A tyrosine on one of the target's helices sits in the middle of this binding site, with a glutamate one turn away and several arginines around it. The target is a helix-turn-helix domain-containing protein from Actinomycetes, and the binder is a 93-residue minibinder. All structures and outcomes here come from computational prediction, and none has been measured in the laboratory.

Target sequence: MDQKAAGESVVAARPTAADPLERLTPQELQVVRLARDGGTSREIAAQLFLSPRTVEHHLYRAYRKLGIRSRRELTRLGLA

Starting binder sequence: GPPPPEEPFVIYFNENAKPDDDGPYIAGWRAEDGTIDVGIKISDDDLVALEYQPTEEGVKKFEKDVKEIAKEYGVKIDKKALKKAKKAMKKLQ

This is the structural model for those sequences.
């Protein structure tokens, strides 16, 4: 469990939570689950009544917290 | 509820892209902590999240990173599009 960072976000999981998924906001987690399940930004936006841009902003923030660049990497996370 | 998203800039790699094209494109937002959130959407499968300080150094790093990422994913960014993206970053300073 990485509870602290040496000042850079490039290293593994951040402090306060052992599971990086717990660092996501509720909306970031909601969007990530739908992306993991194959939803495009447009489809997720339509389902959540958001713009595709807003969905993508949530994805960028989530991906940065998770340290990933591809939704294929989402399958290695224990998403419920 | 959460505050509405701030007005992002969105710059397509292809200067002739239509408004509804899926990309590739660059989007940028000013974050509440004073940094600039940048997303490069290659596709719905590949999203690159970056963060920059609102400084001249941040803009230079942004330009370098965009070129490197475009090369990494085998996509071309038009020179006019890159110029617009740099201008947009300077406006968020």
């Amino acid at each position: 469990m990485d509870q602290k960072a040496a000042g850079e976000s490039v290293v593994a999981a951040r402090p306060t939570a052992a599971d990086p998924l717990e660092r996501l906001t509720p909306q970031e987690l909601q969007v990530v689950r739908l992306a993991r399940d194959g939803g495009t930004s447009r489809e997720i936006a339509a389902q959540l009544f958001l713009s595709p841009r807003t969905v993508e902003h949530h994805l960028y923030r989530a991906y940065r917290k998770l340290g990933i660049r591809s939704r294929r990497e989402l399958t290695r996370l224990g998403l419920a | 509820g959460p505050p509405p998203p701030e007005e992002p800039f969105v710059i397509y790699f292809n200067e002739n892209a239509k408004p509804d094209d899926d990309g590739p494109y660059i989007a940028g937002w000013r974050a509440e902590d004073g940094t600039i959130d940048v997303g490069i959407k290659i596709s719905d499968d590949d999203l690159v999240a970056l963060e920059y300080q609102p400084t001249e150094e941040g803009v230079k790093k942004f330009e370098k990173d965009v070129k490197e990422i475009a090369k990494e994913y085998g996509v071309k960014i038009d020179k006019k599009a890159l110029k617009k993206a740099k201008k947009a970053m300077k406006k968020l300073q």

The binder begins with its strands against the target. Its Trp29, Leu47 and Ala49 surround that tyrosine, target Tyr60, while its Tyr25 and Lys41 engage target Glu56. Every substitution is made in the binder, and each variant is built on and compared with the current lead, initially the starting design.

With alanine in place of Tyr25, glutamine in place of Asp37 and glutamine in place of Glu51, the predicted effect is strongly negative. The model cannot place this binder reliably. Tyr25 had hydrogen-bonded to target Glu56, and Asp37 had bonded to target His57 and formed salt bridges with Arg61 and Arg64, whereas Glu51 only grazed Arg64. Losing the hydroxyl or the Asp37 charge could be costly, but the substitutions cannot be separated.

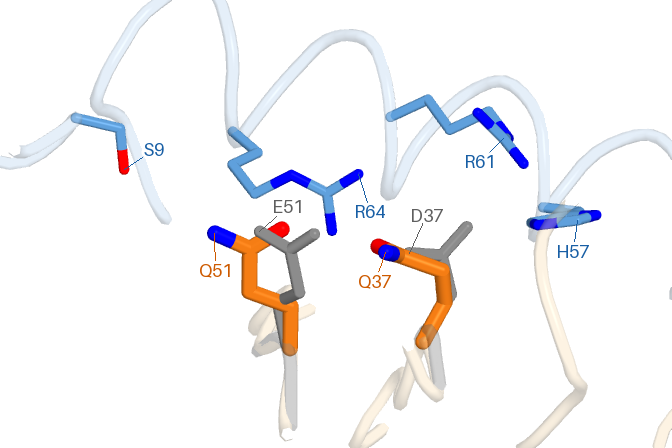
Glutamines in place of Asp37 and Glu51, overlaid on the earlier pose near target His57, Arg61 and Arg64, with old side chains gray, new ones orange and target residues blue. Throughout, dashed lines are the polar contacts of just the one model drawn; the text follows the consensus of the predictions, so the two can differ.

Lysine in place of Asp45, together with threonine in place of Glu51, is computed to be favorable. Loop residue 45 gives up its salt bridge with target Arg71 but keeps a backbone hydrogen bond to it, and the lysine lies against target Thr40 and Arg71 despite the like charge. Position 51 remains peripheral. The binder also repositions, and its Tyr25 gains a hydrogen bond and ring contact with target Tyr60, which may outweigh the lost charge pairing. This variant becomes the current lead.

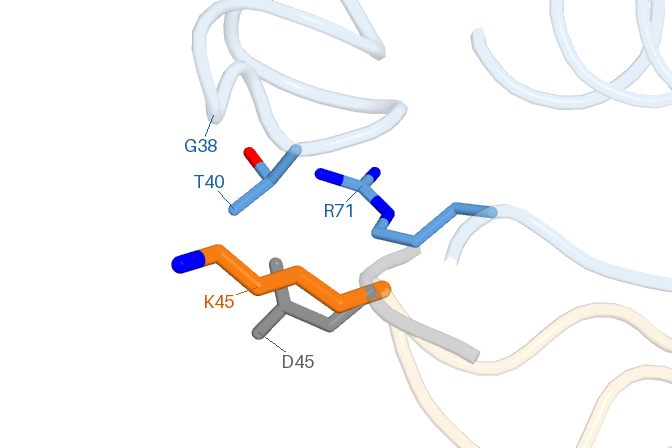
Lysine in place of Asp45, near target Gly38, Thr40 and Arg71.

Put arginine in place of Ile40, and the modelled interface deteriorates sharply. Either side chain, on the third strand, only brushes target Tyr60. The binder moves, however, and its Lys41 backbone and Asp44 lose hydrogen bonds to target Tyr60 and Thr40, respectively. The isoleucine may support the binder's own structure in a way that a charged residue cannot.

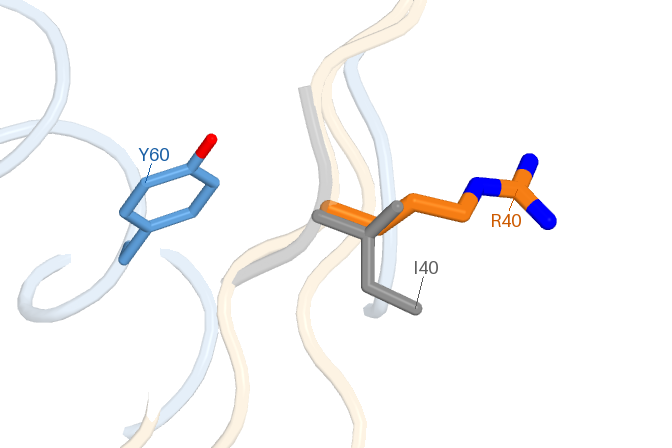
Arginine in place of Ile40, beside target Tyr60.

Phenylalanine in place of Trp29 and glutamate in place of Lys45 have a negative predicted effect. The smaller ring still meets target Tyr60 and also touches His57. Glutamate keeps the backbone bond to target Arg71, but forms no salt bridge and loses the lysine's packing. Binder Tyr25 and Lys41 also lose their hydrogen bonds to Tyr60. An acid placed near an arginine does not necessarily pair with it.

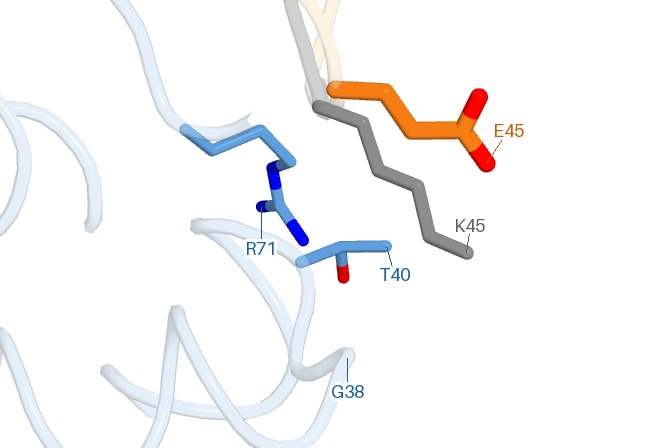
Glutamate in place of Lys45, near target Gly38, Thr40 and Arg71.

A variant with threonine in place of Ile40, arginine in place of Lys41 and leucine in place of Asp44 is computed to be highly unfavorable. No dependable binding arrangement emerges. Lys41 had paired with target Glu56, and Asp44 had hydrogen-bonded along target Thr40, Ser41 and Arg42. Leucine has no polar side chain to offer that stretch, though either of the other substitutions could also be responsible.

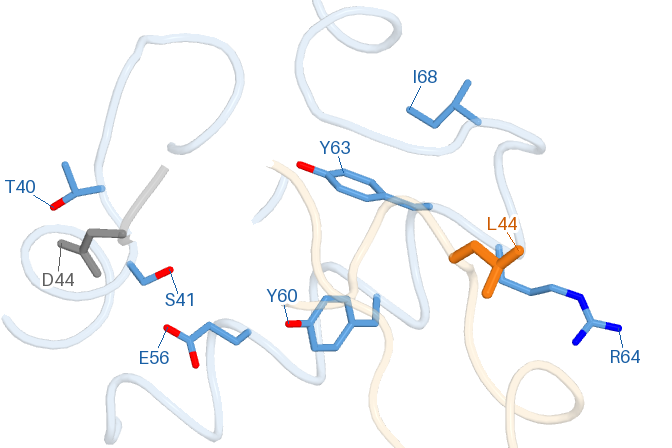
Leucine in place of Asp44, overlaid on the earlier pose, with target residues including Thr40, Ser41 and Glu56.

With leucine in place of Tyr25 and glycine in place of Ala49, the modelled interface deteriorates. Leucine cannot reproduce the tyrosine's hydrogen bonds to target Glu56 and Tyr60, and merely skims Arg53. Glycine keeps the backbone bond to target Arg69 but lacks the methyl group that rested against Tyr60 and Tyr63. Both substitutions strip contact from Tyr60, a plausible source of the cost.

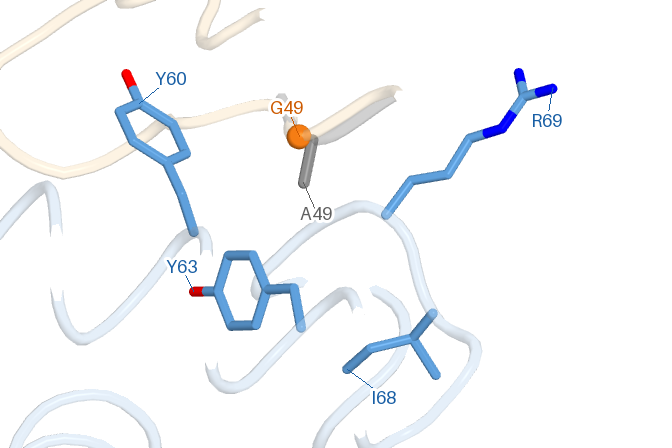
Glycine in place of Ala49, near target Tyr60, Tyr63, Ile68 and Arg69.

Glutamate in place of Asp20, threonine in place of Lys41 and glutamine in place of Ala49 give a large negative predicted effect. Position 20 had little contact to lose, and glutamine preserves the alanine's contacts while reaching target Arg64. Threonine hydrogen-bonds to target Tyr60 but gives up the salt bridge with Glu56. That loss is a reasonable suspect, although the binder also shifts and its Tyr25 leaves Tyr60.

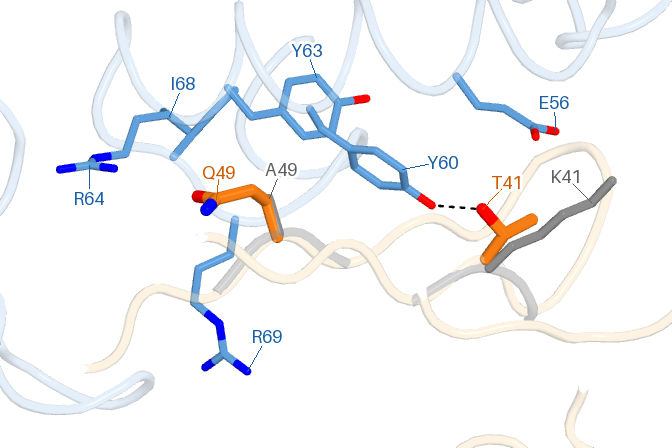
Glutamine in place of Ala49 and threonine in place of Lys41, with target residues including Glu56, Tyr60 and Arg64.

For serine in place of Ala27 and serine in place of Asp33, the predicted effect is neutral. Ser27 comes just within reach of target Tyr60, while Ser33 drops a salt bridge with target Arg64. Binder Tyr25 loses its hold on Tyr60, but binder Val38 and Ala49 gain contacts with Arg64, perhaps in compensation. The current lead stays.

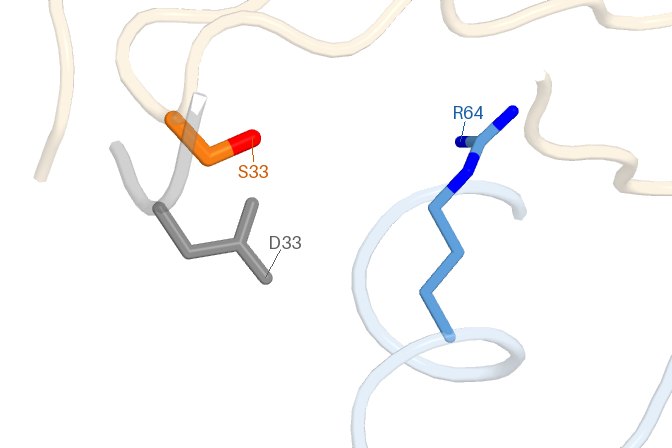
Serine in place of Asp33, near target Arg64.

Isoleucine in place of Thr51 leaves the modelled interface about as good as before. This fourth-strand position goes from grazing target Arg64 to resting against it. Extra hydrophobic contact with a flexible, charged side chain apparently adds little, and threonine is retained.

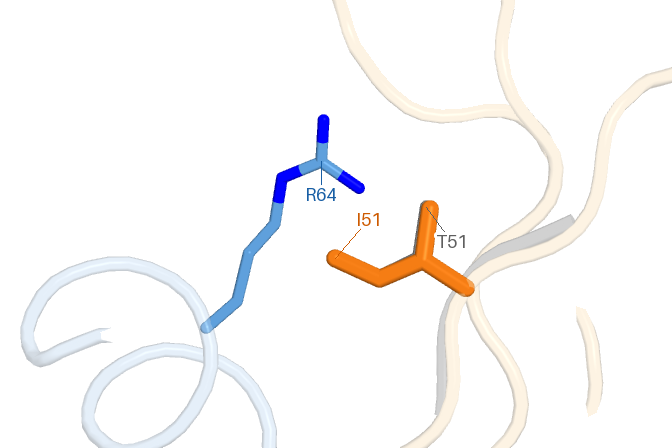
Isoleucine in place of Thr51, near target Arg64.

Arginine in place of Trp29 is computed to be unfavorable. The tryptophan on the second strand lay against target Tyr60, whereas arginine sits beside target Arg61, bringing positive charges together. Binder Tyr25 and Lys41 lose their hydrogen bonds to Tyr60 as well. Both lost aromatic packing and repulsion probably contribute.

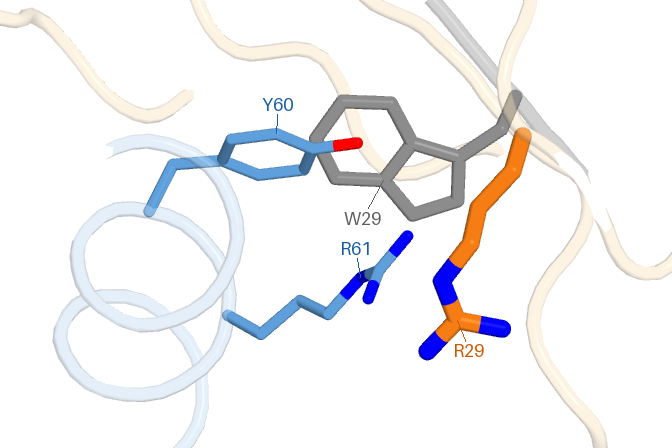
Arginine in place of Trp29, near target Tyr60 and Arg61.

With glutamate in place of Asp37, the predicted effect is negligible. Either acid on the third strand lies along target Arg64 and forms a salt bridge with it. The arginine seems flexible enough to accommodate both lengths, and aspartate stays.

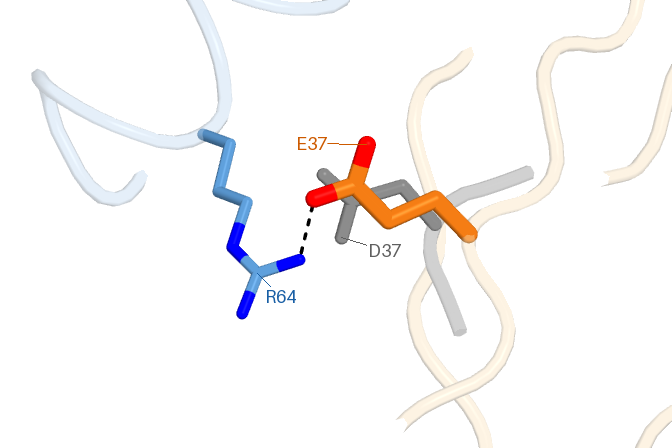
Glutamate in place of Asp37, beside target Arg64.

The modelled interface deteriorates when tyrosine stands in place of Glu6 and tryptophan in place of Ala49. Position 6 makes no lasting target contact in either form. Tryptophan keeps the backbone bond to target Arg69 and the contact with Tyr63, but trades Tyr60 for Arg64. Binder Thr35 and Lys41 lose hydrogen bonds to Arg64 and Tyr60, respectively, suggesting that the large ring fits poorly where a methyl group sat.

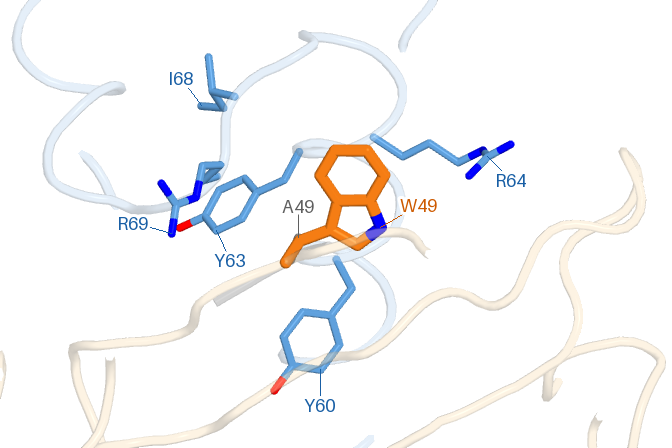
Tryptophan in place of Ala49, with target residues including Tyr60, Tyr63 and Arg64.

Glutamate in place of Asp44 is computed to be roughly neutral. The longer acid keeps the hydrogen bonds to target Ser41 and the Arg42 backbone, and adds a salt bridge with Arg42, but loses the bond to Thr40. Both acids lie close to the like charge of target Glu56. The exchange appears even, and it is not carried forward.

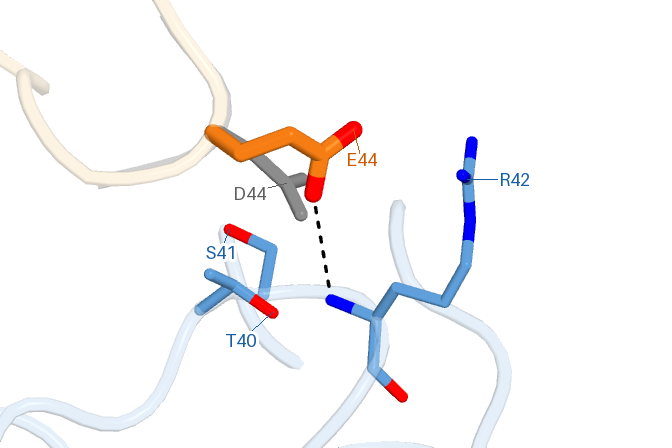
Glutamate in place of Asp44, near target Thr40, Ser41 and Arg42.

Combining isoleucine in place of Ala31, lysine in place of Asp33 and phenylalanine in place of Leu47 has a strongly negative predicted effect. Positions 31 and 33 lose touch with target Arg64. Leucine had fitted among target Glu56, Leu59 and Tyr60, but phenylalanine reaches only Tyr60, and the binder is displaced. Since the Asp33 salt bridge was lost earlier without net cost, crowding at position 47 is a plausible cause, though it is not isolated.

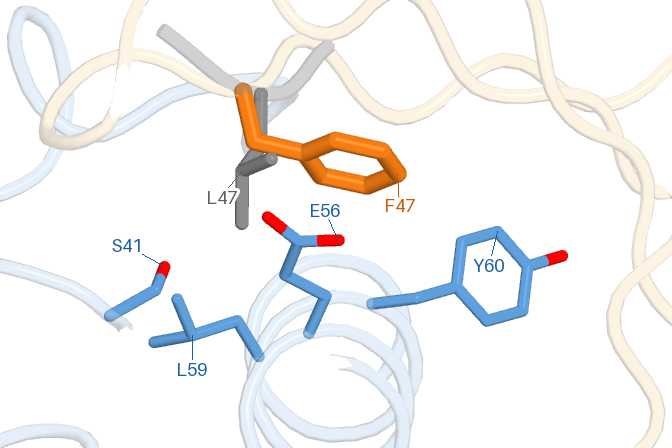
Phenylalanine in place of Leu47, near target Ser41, Glu56, Leu59 and Tyr60.

With glutamate in place of Lys41 and isoleucine in place of Val48, the modelled interface deteriorates severely. The prediction settles on no trustworthy complex. Val48 had only light contact with target Tyr60 and Arg69, whereas Lys41 formed a salt bridge with target Glu56. Reversing that charge would set acid against acid, making it the likelier explanation.

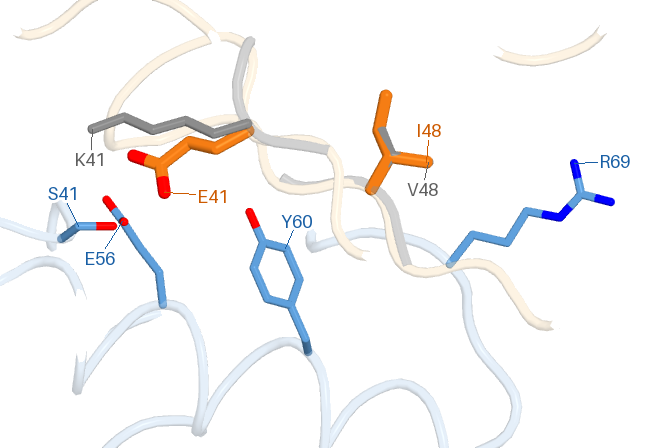
Glutamate in place of Lys41 and isoleucine in place of Val48, overlaid on the earlier pose near target Ser41, Glu56, Tyr60 and Arg69.

For lysine in place of Glu6, the predicted effect is positive. Neither residue in this loop holds a contact with the target. Elsewhere, binder Asp44 settles against target Arg42, and binder Glu72 and Tyr73 engage target Arg72. Those same gains appear in neutral and unfavorable variants, however, so the contacts do not explain the result. This variant takes over as the current lead.

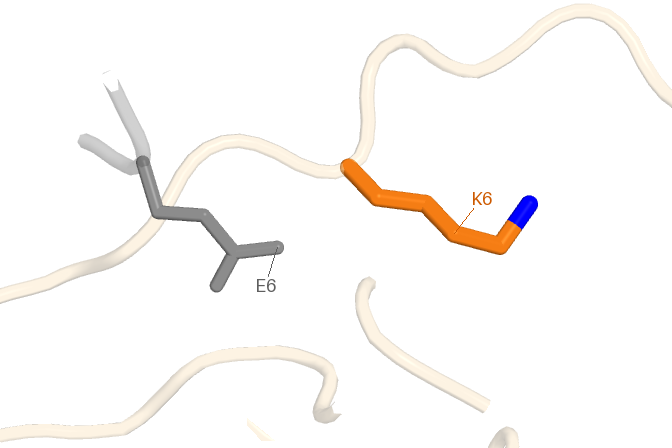
Lysine in place of Glu6, with no target residue close enough to be drawn.

Leucine in place of Ile42, valine in place of Leu47 and alanine in place of Val59 are together computed to be favorable. Binder positions 42 and 59 stay clear of the target. The shorter Val47 still meets target Glu56, Leu59 and Tyr60, while binder Asp44 loses some packing with target Ser41. A closer fit or an adjustment within the binder could be responsible, but the contacts show no clear cause. All three substitutions are kept.

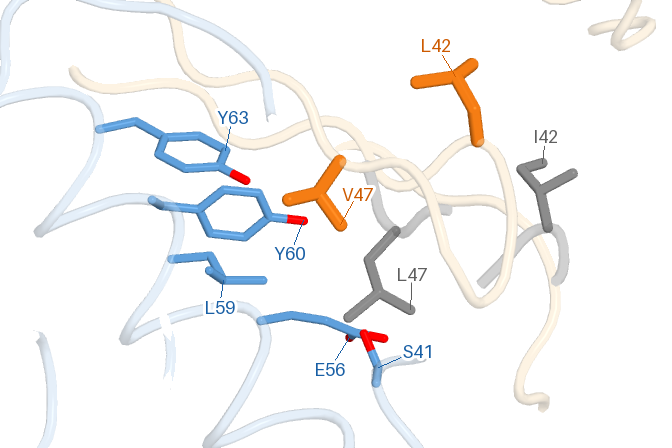
Valine in place of Leu47 and leucine in place of Ile42, with target residues including Glu56, Leu59 and Tyr60.

That variant is the best overall, with a confidently modelled interface and a large predicted improvement over the start. It carries Lys6, Leu42, Lys45, Val47, Thr51 and Ala59.

Final binder sequence: GPPPPKEPFVIYFNENAKPDDDGPYIAGWRAEDGTIDVGIKLSDKDVVALTYQPTEEGAKKFEKDVKEIAKEYGVKIDKKALKKAKKAMKKLQ

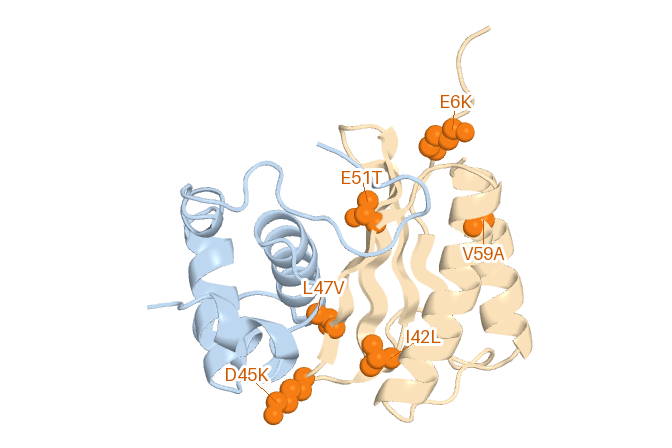
The final complex, with the target pale blue, the binder pale orange and side chains that differ from the start as orange spheres.

The predictions favor a binder that encloses target Tyr60 with side chains of well-matched size: tyrosine at binder position 25, tryptophan at 29, a compact aliphatic residue at 47 and alanine at 49, whose backbone also bonds to target Arg69. Around this center, they favor lysine at 41 facing target Glu56, an acid of either length at 37 for target Arg64, and another at 44 for the stretch from target Thr40 to Arg42. Lysine at 45, with its backbone bonded to target Arg71, features in the preferred designs despite its charge.

The predictions argue against arginine at binder positions 29 and 40. With less certainty, because those substitutions came in groups, they also discourage bulky rings at 47 or 49, glycine at 49, and loss of Tyr25 or Lys41. Extra packing or charge pairing at the rim brings no dependable computed benefit, so the fit around target Tyr60 and Glu56 deserves attention first.